# Nanobody swaps against the ribosomal-processing cysteine protease Prp, trial by trial

The target is the bacterial ribosomal-processing cysteine protease Prp: MIRIATNGLTACQITGHAGYAPKGSDIVCAAVTGIWIGLGFSLEAHSDCLIDVKEIDDGYTMTISHPDASSDLLMKAFITSVSVIADSYPKHIKVITS

The starting binder is a nanobody, numbered sequentially from its first residue: QVQLVESGGGLVQAGGSLRLSCAASGITFSDLTNGWYRQAPGKERELVAGIMLVRGRLYYADSVKGRFTISRDNAKNTVYLQMNSLKPEDTAVYYCAAMDHLRGGKQYWGQGTQVTVSS

Every structure and every effect on binding below is computed, read from how a structure prediction model judges the interface, and nothing here is measured.

## Leu102→Glu with Gly105→Pro

This mutant changes two CDR3 positions, Leu102→Glu and Gly105→Pro, and it far underperforms the starting design in silico. In the start, Leu102 packs against the target's Phe41, while Gly105 makes only slight contact with Val53 and Tyr60. The model settles on no trustworthy pose for the mutant, so its new contacts can't be read. A likely factor is that glutamate puts a charge where a greasy side chain met an aromatic ring. The start remains the best design so far.

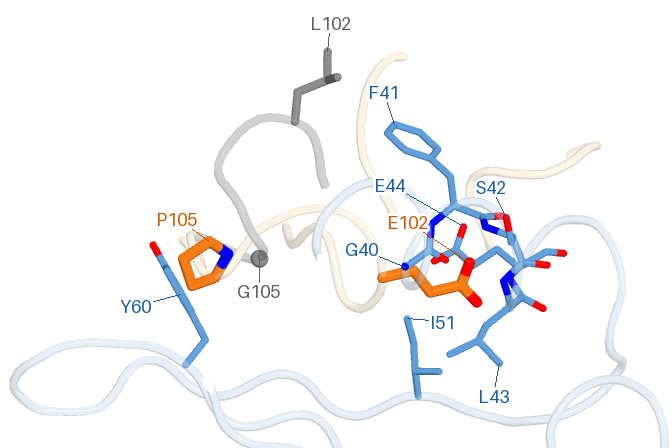
Leu102→Glu and Gly105→Pro laid onto the earlier design's pose, old side chains gray, new ones orange, and target residues including Phe41, Glu44 and Tyr60 blue. Throughout, dashed lines are the polar contacts of just the one model drawn; the text follows the consensus of the predictions, so the two can differ.

## Arg55→Ala with Leu102→Arg

Here Arg55→Ala in CDR2 joins Leu102→Arg in CDR3, and the pair falls far behind the best design so far in silico. Arg55 is a busy residue: its side chain hydrogen-bonds to the backbone of the target's Glu44, Ala45 and Ser47 and forms a salt bridge with Asp48. Alanine can do none of that, which probably hurts, although the arginine at 102 may contribute too. The predicted pose is too uncertain to separate them, and neither swap is kept.

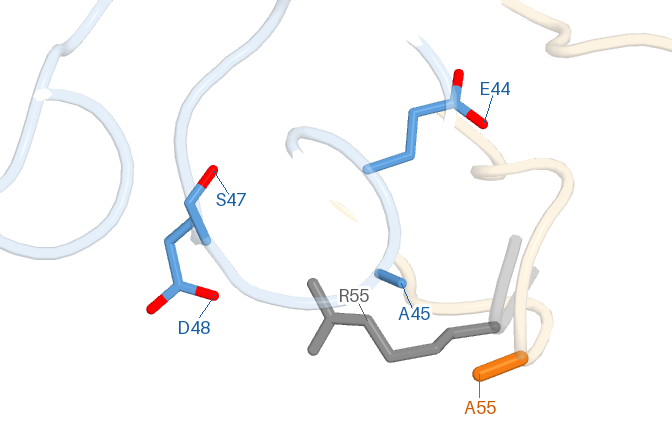
Arg55→Ala, with the target's Glu44, Ala45, Ser47 and Asp48.

## Val54→Ala with Gln107→Ile

Val54→Ala trims a CDR2 side chain and Gln107→Ile removes a polar one from CDR3. Together they far underperform the best design so far in silico. Val54 packs on the target's Phe41, Glu44 and Ala45, and its backbone hydrogen-bonds to Glu44. Gln107 uses its side chain to hydrogen-bond to the backbone of Val53, something isoleucine's hydrocarbon side chain cannot do; that is a plausible part of the loss. With no reliable pose, the split stays unknown, and both swaps are dropped.

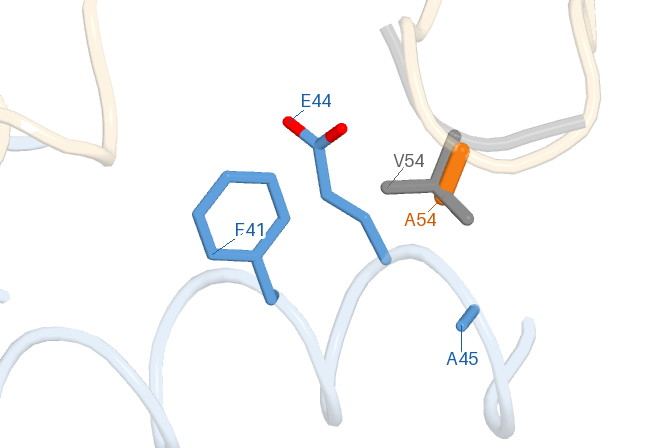
Val54→Ala, with the target's Phe41, Glu44 and Ala45.

## Leu53→Phe with Arg55→Gln

Two neighbors in CDR2 change, Leu53→Phe and Arg55→Gln, and in silico the mutant far underperforms the best design so far. Leu53 packs on the target's Phe41 while its backbone hydrogen-bonds to Glu44. Glutamine at 55 is polar but uncharged, so it cannot replace arginine's salt bridge with Asp48, a reasonable suspect here. The bulkier phenylalanine may matter as well, and the model offers no dependable pose to decide. The start still leads.

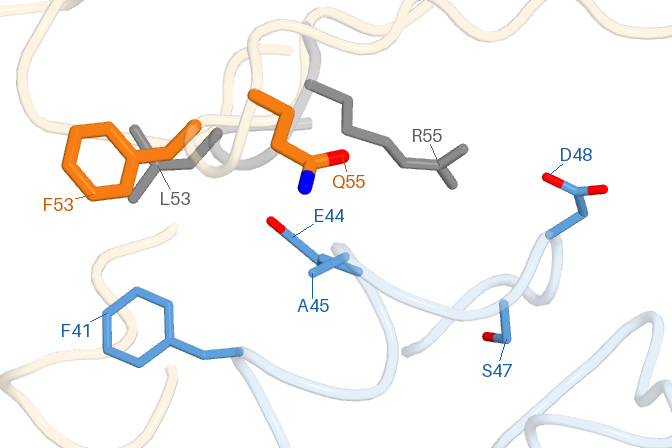
Leu53→Phe and Arg55→Gln, with the target's Phe41, Glu44, Ala45, Ser47 and Asp48.

## Met52→Gln with Gln107→Lys

Met52→Gln in CDR2 and Gln107→Lys in CDR3 outperform the best design so far in silico, and both are carried forward. Residue 52 packs on the target's Glu44 before and after. Lys107 keeps the side-chain hydrogen bond to the backbone of Val53 and adds a salt bridge with Asp52, so matching a positive charge to an acidic residue probably helps. The unchanged Arg57 also gains a salt bridge with Asp48. The swaps come together, so neither can claim the gain alone.

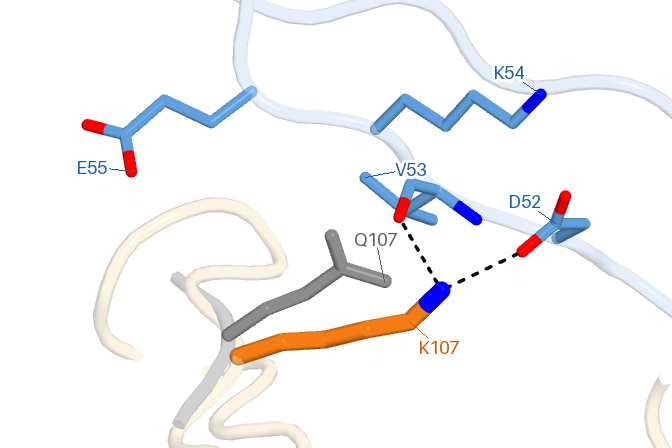
Gln107→Lys, with the target's Asp52, Val53, Lys54 and Glu55.

## Thr33→Ile with Gly104→Asp

Thr33→Ile alters CDR1 and Gly104→Asp alters CDR3; in silico, the mutant far underperforms the best design so far. Thr33 hydrogen-bonds to the target's Glu44, and Gly104 offers a backbone hydrogen bond to Trp36. Isoleucine's side chain has no polar group to replace threonine's, which may explain part of the drop. The effect of the aspartate can't be told apart, since the predicted pose isn't trustworthy. Neither swap stays.

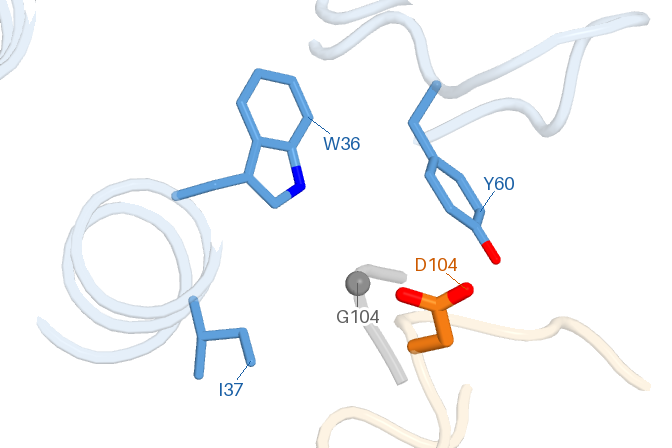
Gly104→Asp laid onto the earlier design's pose, with the target's Trp36, Ile37 and Tyr60.

## Arg55→Ile with His101→Ser

Arg55→Ile is paired with His101→Ser in CDR3, and the result is again a mutant that far underperforms the best design so far in silico. His101 packs on the target's Gly40, Phe41 and Glu44 and hydrogen-bonds to Glu44. At 55, isoleucine loses arginine's charge and its hydrogen-bonding ability together, a likely handicap beside Asp48. Serine is also much smaller than histidine, but no firm pose emerges to weigh the two changes. The best design is unchanged.

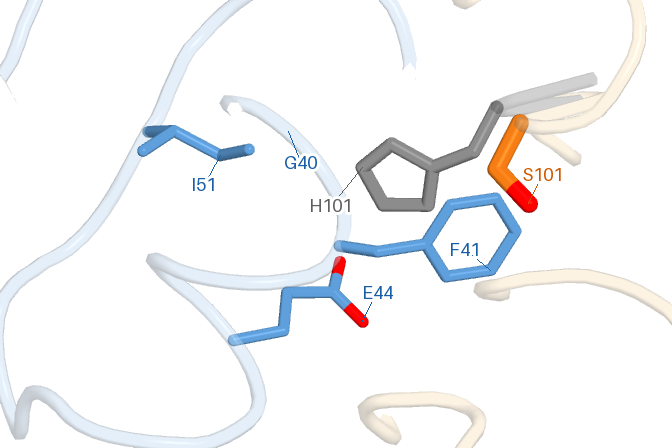
His101→Ser laid onto the earlier design's pose, with the target's Gly40, Phe41, Glu44 and Ile51.

## Arg55→Asn with Arg57→Asn

Both CDR2 arginines become asparagine, Arg55→Asn and Arg57→Asn, and the mutant far underperforms the best design so far in silico. This time the contacts are readable. Asn55 keeps only a hydrogen bond to the backbone of the target's Glu44, and Asn57 scarcely meets Asp48, where Arg57 had packed, hydrogen-bonded and formed a salt bridge. Leu53 also loses its packing on Phe41. Asparagine is polar but neutral, so the lost charge pairing with Asp48 probably accounts for much of the damage. Both arginines stay.

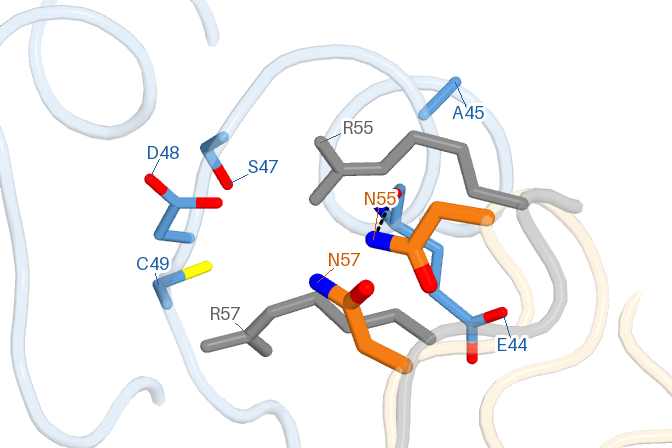
Arg55→Asn and Arg57→Asn, with the target's Glu44, Ala45, Ser47, Asp48 and Cys49.

## Leu53→Ala with His101→Ile

With Leu53→Ala and His101→Ile, the mutant performs on par with the best design so far in silico, so it does not replace it. Ala53 keeps its backbone hydrogen bond to the target's Glu44 but loses the packing on Phe41. Ile101 still packs on Gly40, Phe41 and Glu44, without histidine's hydrogen bond to Glu44. Elsewhere, Met99 gains packing on Ile51 and Arg55 drops its bond to the backbone of Ala45. The retained packing at 101 may cushion the losses.

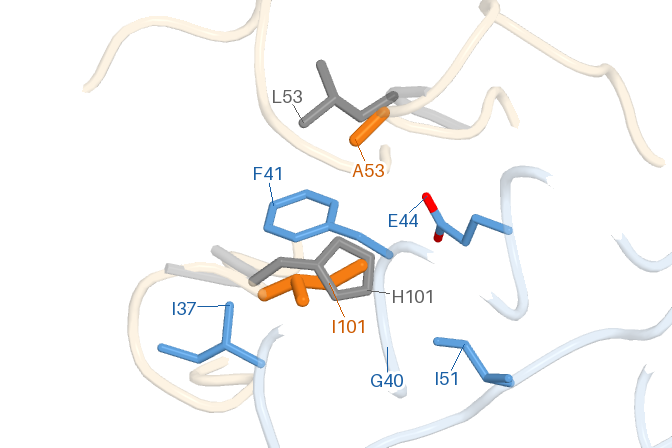
Leu53→Ala and His101→Ile, with the target's Ile37, Gly40, Phe41, Glu44 and Ile51.

## Leu32→Asn with Gly104→Leu

Leu32→Asn in CDR1 and Gly104→Leu in CDR3 outperform the best design so far in silico, and both are carried forward. Residue 32 has no steady contact with the target in either version. Leu104 keeps the backbone hydrogen bond to Trp36 and now packs on Trp36, Ile37 and Tyr60. Met99 gains packing on Ile51, though Arg103 loses its backbone hydrogen bond to Tyr60. Added greasy contact at 104 is the likelier source of the gain, but the asparagine is never tested apart from it.

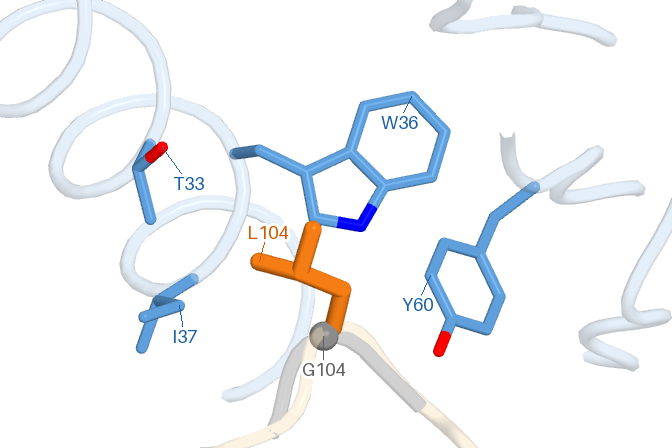
Gly104→Leu, with the target's Thr33, Trp36, Ile37 and Tyr60.

## Gln52→Glu with Leu104→Gly

Gln52→Glu changes one earlier swap, and Leu104→Gly undoes another. The mutant underperforms the best design so far in silico. Glu52 still packs on the target's Glu44 but brings a like charge close to it, while Gly104 keeps only the backbone hydrogen bond to Trp36. Val54 loses its backbone bond to Glu44, and Arg57 trades its salt bridge with Asp48 for a bond to the backbone of Cys49. Lost packing at 104 fits the result, as does the repulsion at 52. Gln52 and Leu104 remain.

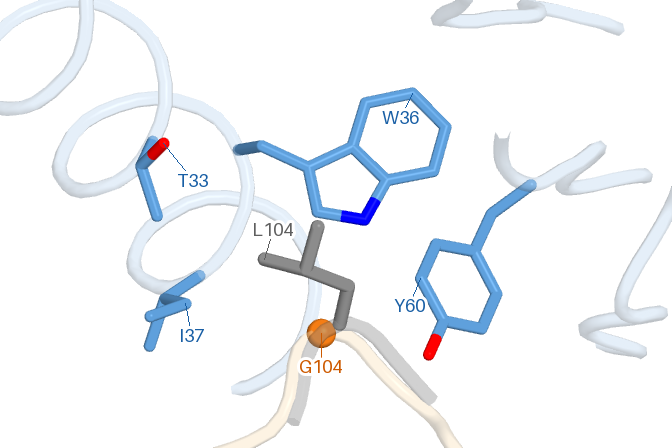
Leu104→Gly, with the target's Thr33, Trp36, Ile37 and Tyr60.

## Leu102→Phe with Lys106→His

Leu102→Phe and Lys106→His, both in CDR3, leave the mutant level with the best design so far in silico, and they are not adopted. Phe102 packs on the target's Ile37 as well as Phe41. His106 gives up lysine's salt bridge with Glu55 but hydrogen-bonds to Tyr60 and still packs on it. The extra hydrophobic contact may offset the lost salt bridge, though the pair can't prove that.

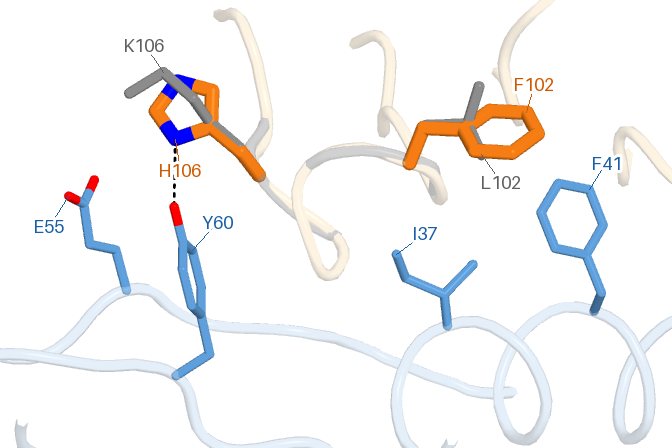
Leu102→Phe and Lys106→His, with the target's Ile37, Phe41, Glu55 and Tyr60.

## Tyr59→Lys with Leu102→Ile

Tyr59→Lys in CDR2 and Leu102→Ile in CDR3 make a mutant that far underperforms the best design so far in silico. Lys59 still packs on the target's Leu50 and adds a hydrogen bond to the backbone of Asp48; Ile102 still packs on Phe41. The visible cost falls on Arg55, which loses its salt bridge with Asp48 and its bond to the backbone of Ser47, while Arg57 gains a bond to that same backbone. Arg55's losses probably outweigh the gains. Neither swap is retained.

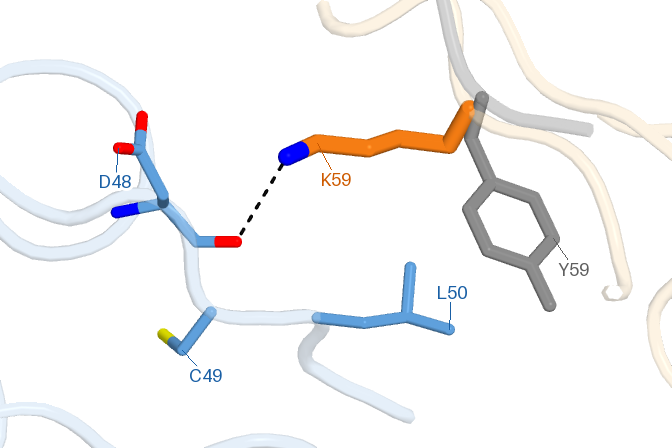
Tyr59→Lys, with the target's Asp48, Cys49 and Leu50.

## Thr33→Leu with Arg57→Met

Thr33→Leu and Arg57→Met far underperform the best design so far in silico. Thr33 hydrogen-bonds to the target's Glu44, and Arg57 packs on Asp48, forms a salt bridge with it and hydrogen-bonds to its backbone. Methionine has length but no charge, so losing the attraction to Asp48 is a sensible partial explanation. The model finds no pose worth trusting, and the best design stands.

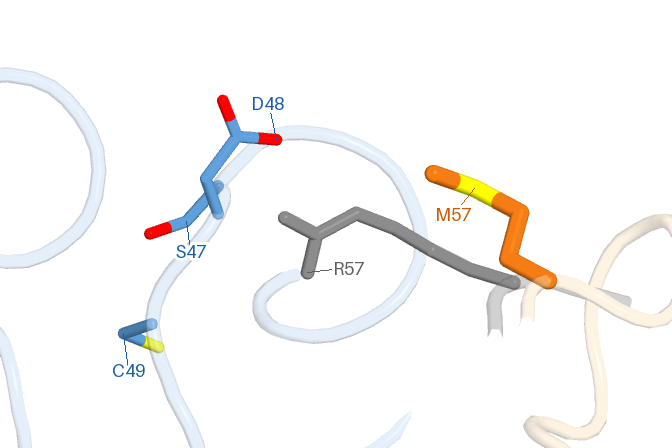
Arg57→Met laid onto the earlier design's pose, with the target's Ser47, Asp48 and Cys49.

## Gly105→Thr with Lys107→Leu

In CDR3, Gly105→Thr and Lys107→Leu produce a mutant that far underperforms the best design so far in silico. Gly105 only brushes the target's Val53 and Tyr60, whereas Lys107 forms a salt bridge with Asp52 and hydrogen-bonds to the backbone of Val53. Leucine can replace neither interaction, a likely contributor. Threonine's share is unclear without a reliable pose, and both swaps are rejected.

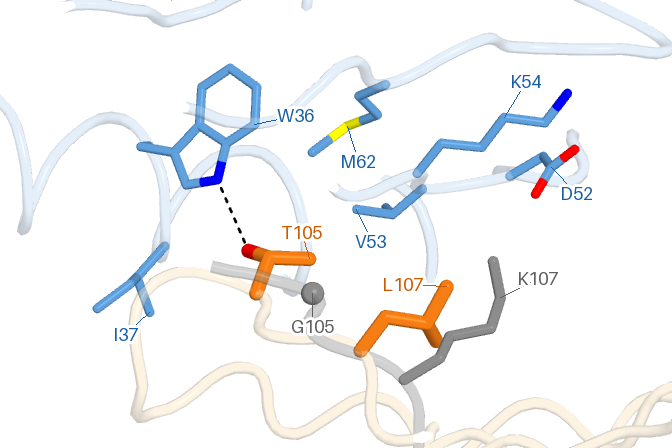
Gly105→Thr and Lys107→Leu, with the target's Trp36, Ile37, Asp52, Val53, Lys54 and Met62.

## Val54→Leu with Leu102→Pro

Val54→Leu adds bulk in CDR2 and Leu102→Pro puts a rigid residue in CDR3; the mutant far underperforms the best design so far in silico. Val54 packs on the target's Phe41, Glu44 and Ala45, and Leu102 packs on Phe41. Proline restricts the backbone, which may disturb the loop, but the larger side chain at 54 could also be at fault. The predicted pose is too unsure to say, and neither swap is kept.

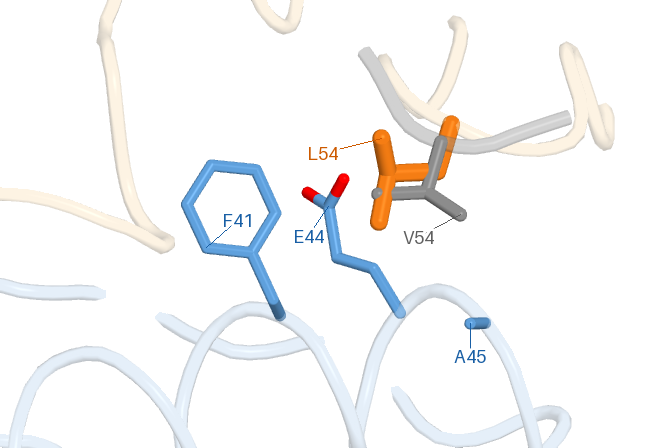
Val54→Leu, with the target's Phe41, Glu44 and Ala45.

## The overall best design

The overall best carries Leu32→Asn, Met52→Gln, Gly104→Leu and Gln107→Lys. It far outperforms the start in silico, with moderate confidence in its predicted interface; whether it really binds is unknown.

The final sequence: QVQLVESGGGLVQAGGSLRLSCAASGITFSDNTNGWYRQAPGKERELVAGIQLVRGRLYYADSVKGRFTISRDNAKNTVYLQMNSLKPEDTAVYYCAAMDHLRLGKKYWGQGTQVTVSS

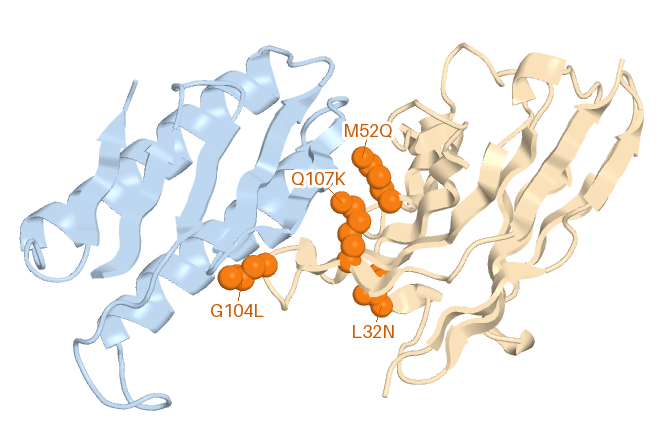
The whole final complex, target pale blue and binder pale orange, with the side chains that differ from the start as orange spheres.

## What this target wants from a binder

The predictions favor positive charge facing the target's acidic residues. Arg55 and Arg57 meet Asp48, and every mutant that replaces either one falls far behind, although always alongside another swap. Lysine at 107 suits Asp52, while isoleucine and leucine there sit in failing pairs. Lys106 reaches Glu55, but histidine seems tolerable.

Around the target's Phe41, Trp36, Ile37 and Tyr60, they favor hydrophobic side chains. Leucine or phenylalanine works at 102; mutants with a charge or proline there do badly, and isoleucine is unresolved because it came with Tyr59→Lys. Leucine at 104 looks better than glycine, with aspartate a poor prospect. Valine is the safe choice at 54, since both the smaller and the larger replacement appear in failing mutants. Position 53 seems to tolerate alanine, and 101 isoleucine, at least together.

Near Glu44, the predictions favor neutral polar residues: threonine at 33 and glutamine at 52, with glutamate at 52 best avoided. Glycine is the cautious choice at 105, and tyrosine at 59. Because every trial changes two positions, these preferences are leads to test one swap at a time.